# Side-chain preferences of a nanobody at the helical face of a DUF2188 protein

The surface covered by this nanobody is mostly helical, with adjoining loops, and mixes nonpolar side chains with polar and charged ones. It belongs to the target, a DUF2188 domain-containing protein from Bacillaceae. All structures and effects on binding described here are computed predictions rather than measurements.

Target sequence: MPWDMKQYPSAFKQLEAPIKKKAIEIGNAMLDDGYKEHDAIPIAISQAKSWYEDTPKKDIEQFYKHGQMKPSKNREKQSSPTLNERNQLVKERTDGWAVQAEGAQKPSHVYKTKKEAVQRAKEIAKNKGTDVKVQ

Starting nanobody sequence: EVQLLESGGGLVQPGGSLRLSCAASGFTFSSYMTSWVRQAPGKGPEWVSGIRGKSGDAYYAASVKGRFTISRDNSKNTLYLQMNSLRAEDTAVYYCARFSFFGRKFRFDPRGQGTLVTVSS

Predicted structure:
């Protein structure tokens, strides 16, 4: 059973009502992604407090009055990622062959040969479940 | 661009200690919760610890509570993880990451390559 405003972890008891509702939303999303309850609770509290601090008052009121606490039912049967996974780029440079996460400003590694760079990029992509793009 | 660059990993015997560092750039480090997430070979990612940027409140997974200590130095834009009493099951690539909750999906956003911690006799 997902949590709601009537049934929530005791750790949420002292949270102000908008924070509590947001913590329930975040916690339910984490439980749906397979996190254990003990791990989801501290993350949900911390994130709900941060949301409350960073969110305009009218948007807080909108969420409190109208927001859902359950994961979206329209979710396609997508994987349940917990990391934002980025492809690895291999780029030729004047100083060698750079390995760089897609969208990064700087390379993580520069190698003397293309073979070394591609090999490293493949290792990183395998660990993250992403791809390598050679440029 | 946002960067989070991990260091400090290595090979250590069970019961040993390591301190991981994460150098942050490209965002206002003091305004974000940052976390350590680890991934053992062939396994999915596991959240380890997180720290709120403003308050400094620290949070831990049950598996590491009492053994690991997260901290941050906002003046140096650096996140730390002190790992004590290390066990074989702590072997993993460790990433520092920002939290995101978008489209009702919970995600960590690692930007670095991670740092490998191996705990072996």
């Amino acid at each position: 059973m997902p949590w709601d405003m009537k049934q929530y972890p005791s750790a949420f008891k002292q949270l102000e009502a908008p924070i509590k509702k947001k913590a329930i939303e975040i916690g339910n999303a984490m439980l749906d992604d397979g996190y254990k309850e003990h791990d989801a609770i501290p993350i949900a509290i911390s994130q709900a407090k941060s949301w409350y601090e960073d969110t305009p008052k009218k948007d807080i009121e909108q969420f409190y009055k109208h927001g859902q606490m359950k994961p979206s039912k329209n979710r396609e049967k997508q994987s349940s990622p917990t990391l934002n996974e980025r492809n690895q780029l291999v780029k030729e440079r004047t100083d060698g062959w750079a390995v760089q996460a897609e969208g990064a400003q700087k390379p993580s590694h520069v190698y003397k040969t293309k073979k070394e760079a591609v090999q490293r990029a493949k290792e990183i992509a395998k660990n993250k479940g992403t791809d390598v793009k050679v440029q | 661009e946002v960067q989070l660059l991990e260091s400090g990993g290595g090979l250590v015997q069970p019961g040993g200690s390591l301190r991981l560092s994460c150098a942050a750039s490209g965002f206002t480090f003091s305004s974000y919760m940052t976390s350590w997430v680890r991934q053992a070979p062939g396994k999915g990612p596991e959240w380890v610890s997180g720290i709120r940027g403003k308050s400094g409140d620290a949070y831990y997974a049950a598996s590491v509570k009492g053994r690991f200590t997260i901290s941050r130095d906002n003046s140096k834009n650096t996140l730390y993880l002190q790992m004590n009493s290390l066990r074989a099951e702590d072997t993993a690539v460790y990433y520092c990451a920002r939290f995101s909750f978008f489209g009702r999906k919970f995600r960590f956003d690692p930007r670095g390559q991670g740092t490998l911690v191996t705990v072996s006799s």

Residues are numbered sequentially along each chain, not by an antibody scheme. Each round alters the reference, meaning the best design so far, and is judged against it. The starting nanobody is the first reference.

1. The first round pairs p.Phe99His with p.Phe101Arg in CDR3, the binder's third complementarity-determining region. Neither phenylalanine has assignable contacts, because the starting design cannot be placed reliably on the target. The predicted effect is neutral, and the reference stays. The more polar variant is also placed uncertainly, so the result says little about either position.

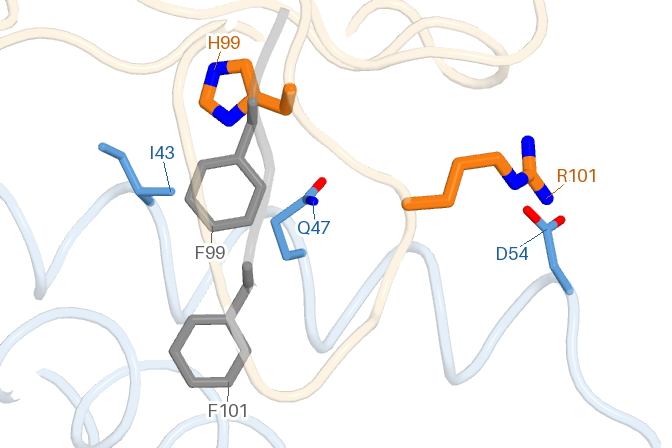
Binder substitutions p.Phe99His and p.Phe101Arg with target Ile43, Gln47 and Asp54, the old binder overlaid on the new pose (old side chains gray, new ones orange, target residues blue). Throughout, dashed lines are the polar contacts of just the one model drawn; the text counts only contacts that most of the models share.

2. The substitution p.Phe99Tyr adds a hydroxyl to the CDR3 ring at position 99, whose partners remain undefined. Its predicted effect is negative, so phenylalanine is retained. No dependable pose emerges, and contacts therefore cannot explain the decline.

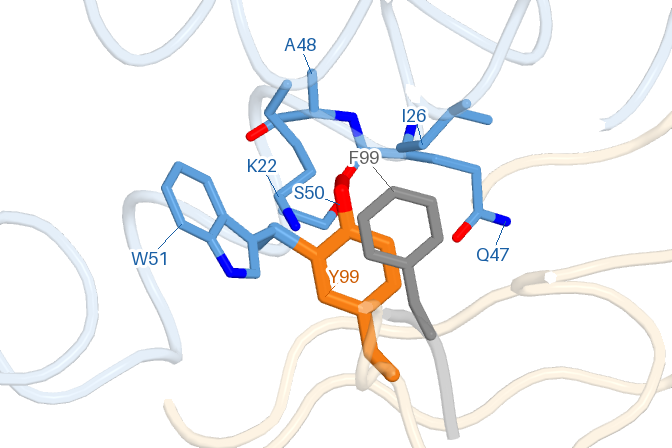
Binder p.Phe99Tyr with target residues including Ile26, Gln47 and Trp51.

3. Next in CDR3, p.Ser100Leu replaces a small polar residue, likewise without defined contacts, with a larger aliphatic one. The predicted effect is positive, and the variant becomes the reference. Leu100 rests against target Asn127. The added nonpolar surface may help the loop settle, although there is no reliable earlier pose for comparison.

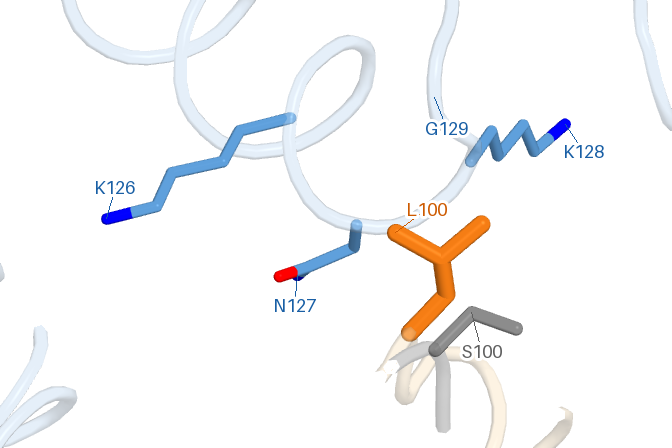
Binder p.Ser100Leu with target Lys126, Asn127, Lys128 and Gly129.

4. In CDR2, p.Tyr59Ile removes a ring that lies against target Pro42 and Ser46. Here the predicted effect is strongly positive, and Ile59 is carried forward. In a shifted pose, the isoleucine contacts target Pro42 and Ile43, while binder framework Trp47 gains contact with target Asp39. A compact, branched hydrocarbon probably fits this nonpolar patch better than a long phenol, and may let the framework seat more closely.

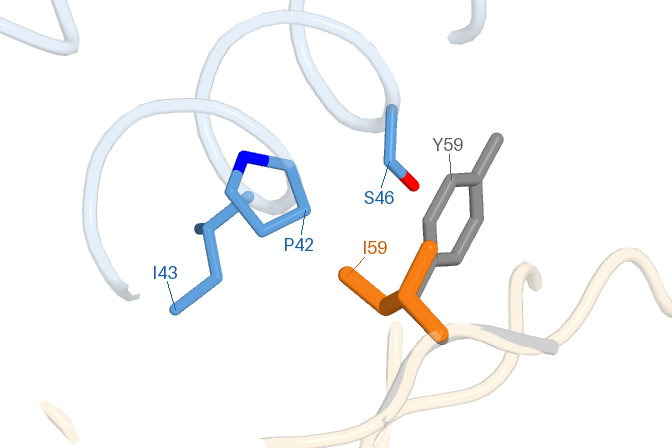
Binder p.Tyr59Ile with target Pro42, Ile43 and Ser46.

5. The substitution p.Arg104Gly deletes a CDR3 side chain that lies along target Glu25 and Gln68 and hydrogen-bonds to Gln68 and the Lys70 backbone. The predicted effect proves neutral, leaving arginine in place. Gly104 only grazes target Glu25 and Ala29, the pose moves, and binder Phe99 loses its packing against target Ile26 and Met30. The contacts do not explain why these losses are tolerated.

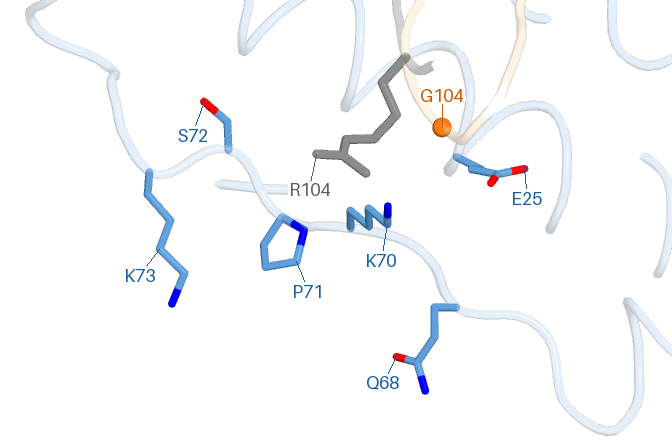
Binder p.Arg104Gly with target residues including Glu25, Gln68 and Lys70.

6. With p.Phe108Asn, a small amide replaces a CDR3 ring that rests on target Tyr35. The predicted effect is strongly negative, and the variant is dropped. Asn108 hydrogen-bonds to Tyr35 and, as the pose changes, binder Arg104 forms a salt bridge with target Glu25, but binder Phe99 parts from target Ile26 and Met30. The new polar interactions apparently cannot repay the lost nonpolar packing, perhaps because polar groups must give up water to pair.

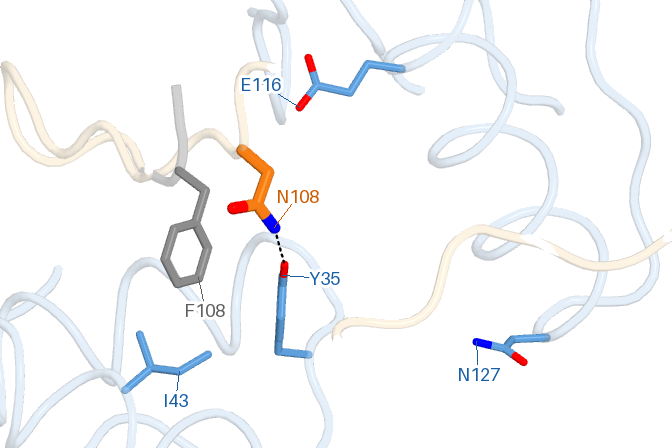
Binder p.Phe108Asn with target Tyr35, Ile43, Glu116 and Asn127.

7. The substitution p.Lys105Arg preserves the charge of a CDR3 residue that only brushes target Ala29 and Arg75. Its predicted effect is negligible, and the reference is unchanged. Arg105 lies against target Ser72 in a shifted pose. Either long cation seems acceptable at this lightly engaged position.

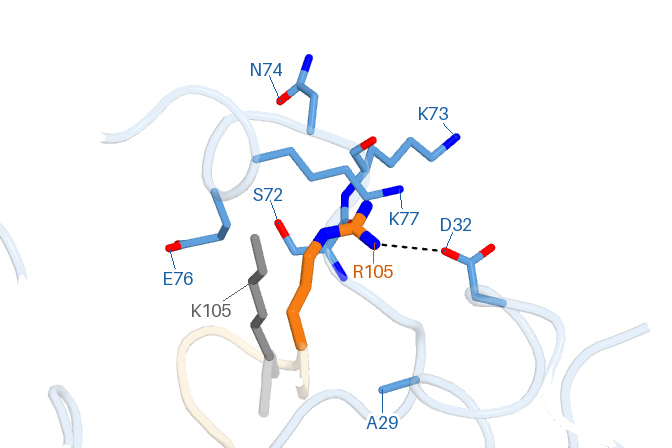
Binder p.Lys105Arg with target residues including Ala29, Asp32 and Ser72.

8. This round combines p.Arg52Asp in CDR2 with p.Lys105Arg in CDR3. Binder Arg52 contacts target Ser46 and Lys49, hydrogen-bonds to Ser50 and forms a salt bridge with Glu53, while binder Lys105 skims target Ala29 and Arg75. Together they have a positive predicted effect, and both enter the reference. Asp52 hydrogen-bonds to target Gln47 and Ser50, binder Arg105 lightly touches target Ala29 and Ser72, and the altered pose brings CDR1 Met33 onto target Ile43. Since p.Lys105Arg alone is neutral in round 7, Asp52 is the likely source of the gain. Its short side chain may let the helix approach while removing a positive charge from beside target Lys49.

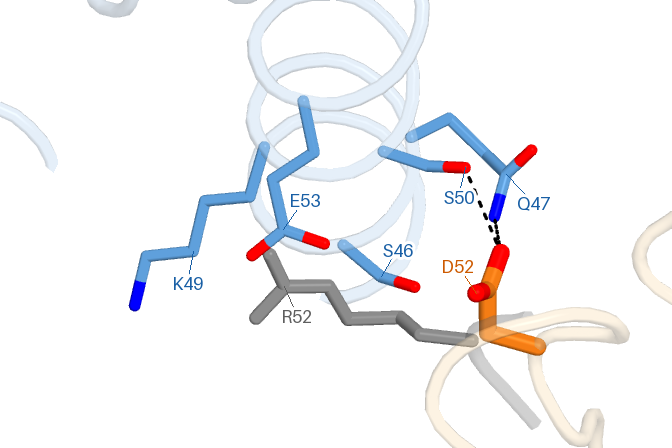
Binder p.Arg52Asp with target Ser46, Gln47, Lys49, Ser50 and Glu53.

9. In CDR2, p.Lys54Ala truncates a lysine that forms a salt bridge with target Asp54. The predicted effect is neutral, and lysine stays. Binder Ala54 scarcely reaches the aspartate. The ion pair thus seems to contribute little, as is common where water competes for both charges.

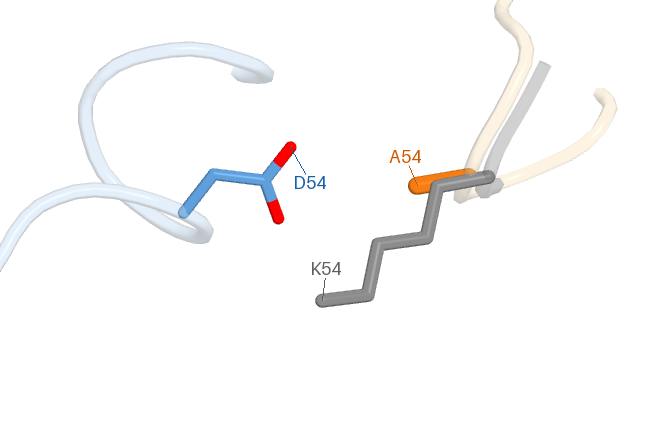
Binder p.Lys54Ala with target Asp54.

10. The substitution p.Phe99Leu concerns the CDR3 ring that now sits against target Ile26, Ile43 and Gln47. The predicted effect is negative, so Phe99 is kept. Leucine makes only glancing contact with Ile43 and Gln47. The binder shifts, gaining contacts through its Lys54 and Phe106, but its Phe101 loses packing on target Glu25 and Ile26, as does its Arg104 on Glu25. Leucine is probably too small to span the site, and round 2 tentatively suggests that a hydroxylated ring is no substitute either.

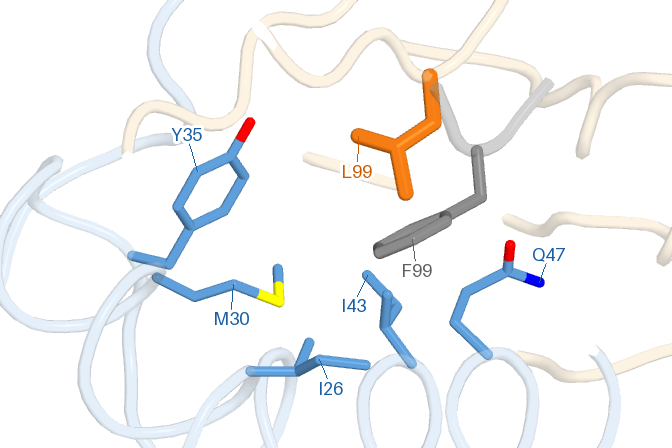
Binder p.Phe99Leu with target Ile26, Met30, Tyr35, Ile43 and Gln47.

11. With p.Phe108Leu, the CDR3 partner of target Tyr35 becomes aliphatic. A negative predicted effect follows, and the reference stands. Leu108 still contacts Tyr35, but binder Met33 loses its packing against target Ile43. Read alongside round 6, this suggests that a nonpolar side chain does part of the job and an aromatic ring does it better.

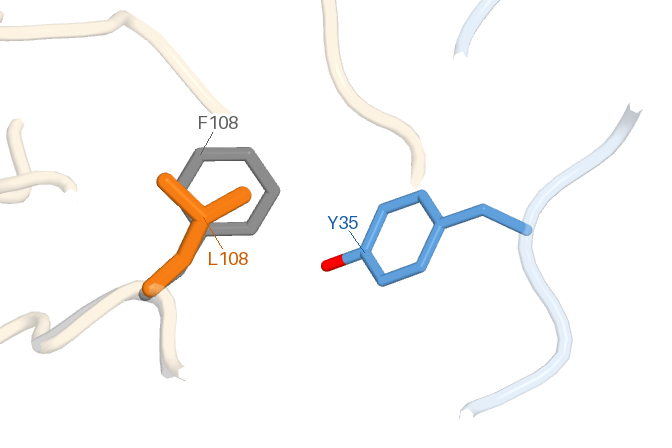
Binder p.Phe108Leu with target Tyr35.

12. The substitutions p.Ile59Asn in CDR2 and p.Arg105His in CDR3 come together. Beforehand, Ile59 covers target Pro42 and Ile43, and Arg105 grazes target Ala29 and Ser72. Their joint predicted effect is strongly negative, and neither is adopted. Asn59 retains only Pro42, which binder Trp47 no longer packs against, while His105 contacts and hydrogen-bonds to target Ser72. A polar amide on the nonpolar patch is a plausible cause, consistent with round 4, but the two substitutions are not separated here.

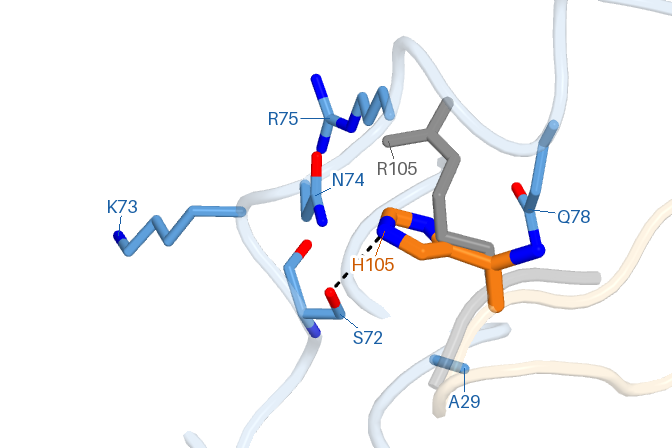
Binder p.Arg105His with target residues including Ala29, Ser72 and Arg75.

13. In CDR3, p.Phe106Met puts a flexible thioether in place of a ring that spans target Ala29, Met30, Asp33 and Tyr35. The predicted effect is negative, and phenylalanine remains. In the rearranged complex, Met106 meets target Ile26 and its backbone hydrogen-bonds to Asp33 and Tyr35, while binder Arg105 forms a salt bridge with Asp33. However, binder Phe101 loses packing on target Glu25 and Ile26, and binder Arg104 on Glu25. The broad, rigid ring may therefore help position the rest of the loop.

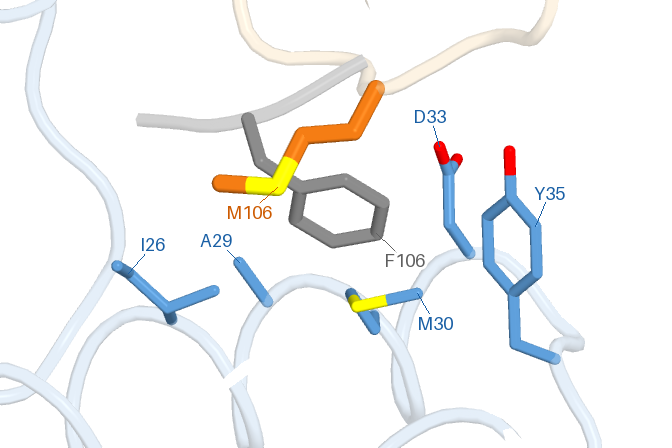
Binder p.Phe106Met with target Ile26, Ala29, Met30, Asp33 and Tyr35.

14. The substitution p.Gly103Ser adds a small side chain where CDR3 just reaches target Ser72. With a neutral predicted effect, it is not carried forward. Ser103 makes the same marginal contact, suggesting that there is room for serine but little for it to gain.

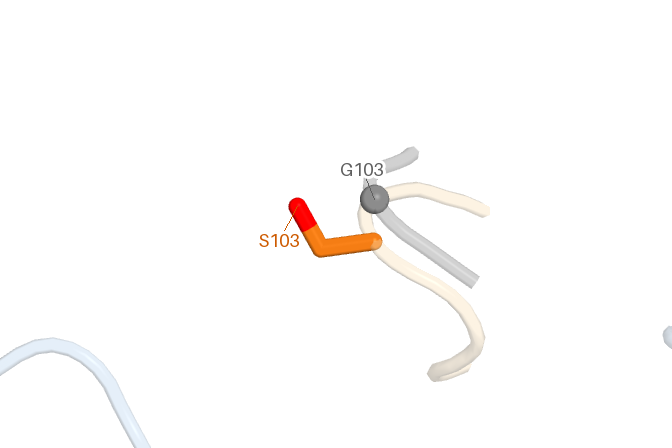
Binder p.Gly103Ser, with no target residue near enough to be drawn.

15. With p.Phe101Ile, a branched aliphatic residue replaces the CDR3 ring lying over target Glu25 and Ile26. The predicted effect is negative, and Phe101 is retained. Ile101 contacts target Gln47 instead, and in the shifted pose binder Arg104 loses its packing on target Glu25 and its hydrogen bond to the Lys70 backbone. Binder Lys54 gains packing against target Asp54. The ring's reach probably matters in this pose, whereas its neutral replacement in round 1 involves a second substitution and no reliable pose.

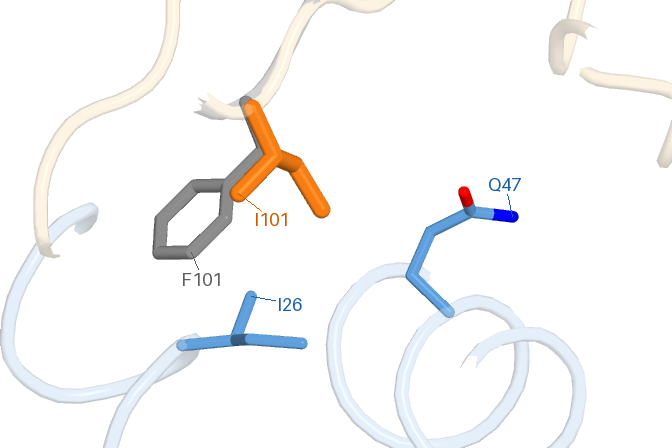
Binder p.Phe101Ile with target Ile26 and Gln47.

16. Near the end of CDR3, p.Asp109Ile replaces an acid that has no consistent target contact. Its predicted effect is negative, so aspartate stays. Ile109 lies against target Glu85, and the pose shifts to add packing of binder Lys54 on target Asp54 and binder Phe108 on target Ile43. These gains do not explain the decline; the aspartate might instead support the loop's own shape.

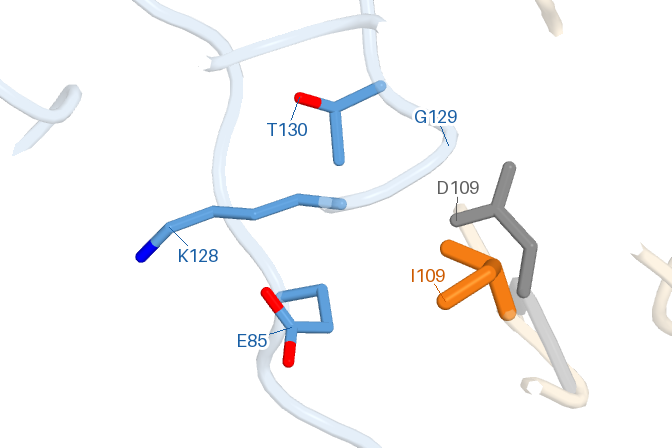
Binder p.Asp109Ile with target Glu85, Lys128, Gly129 and Thr130.

17. The substitution p.Phe106Glu introduces a carboxylate where the CDR3 ring meets target Ala29, Met30, Asp33 and Tyr35. The predicted effect is negative, and the reference holds. Glu106 keeps only a faint contact with Tyr35. As the binder moves, its Arg107 meets target Tyr35 and its Phe108 meets Ile43, but its Arg104 loses packing on Glu25 and Gln68 and the hydrogen bond to Gln68. Like methionine, glutamate lacks the flat ring this site seems to prefer, and target Asp33 may also repel it.

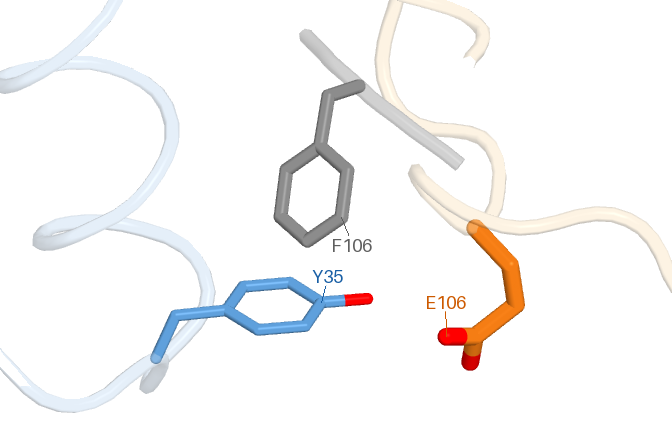
Binder p.Phe106Glu with target Tyr35.

The best design overall is the reference established in round 8, carrying p.Arg52Asp, p.Tyr59Ile, p.Ser100Leu and p.Lys105Arg. Relative to the start, their combined predicted effect is strongly positive, and the interface is modelled with confidence.

Final nanobody sequence: EVQLLESGGGLVQPGGSLRLSCAASGFTFSSYMTSWVRQAPGKGPEWVSGIDGKSGDAIYAASVKGRFTISRDNSKNTLYLQMNSLRAEDTAVYYCARFLFFGRRFRFDPRGQGTLVTVSS

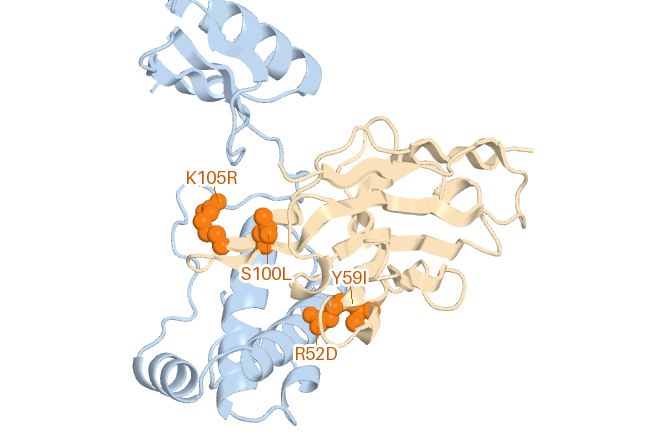
The whole final complex, with the target pale blue, the binder pale orange and the side chains that differ from the start as orange spheres.

Against this target, the predictions favor an aromatic CDR3 laid across the helical face. Binder Phe99 covers target Ile26, Ile43 and Gln47; Phe101 covers Glu25 and Ile26; Phe106 covers Ala29, Met30, Asp33 and Tyr35; and Phe108 adjoins Tyr35. In CDR2, they favor a compact hydrophobe at position 59, sharing target Pro42 and Ile43 with framework Trp47, and probably a short hydrogen-bond acceptor at position 52, facing target Gln47 and Ser50. Leucine is preferred to serine at binder position 100, although it is not among the final interface contacts.

Binder positions 54, 103, 104 and 105 tolerate the single substitutions tried, even where a salt bridge or hydrogen bond disappears. The predictions disfavor exchanging the CDR3 phenylalanines for aliphatic residues or, at 106 and 108, for polar ones. They also disfavor isoleucine in place of Asp109 and, less certainly, a polar residue at 59. Throughout, they tend to reward well-fitted nonpolar packing over hydrogen bonds or salt bridges gained at its expense.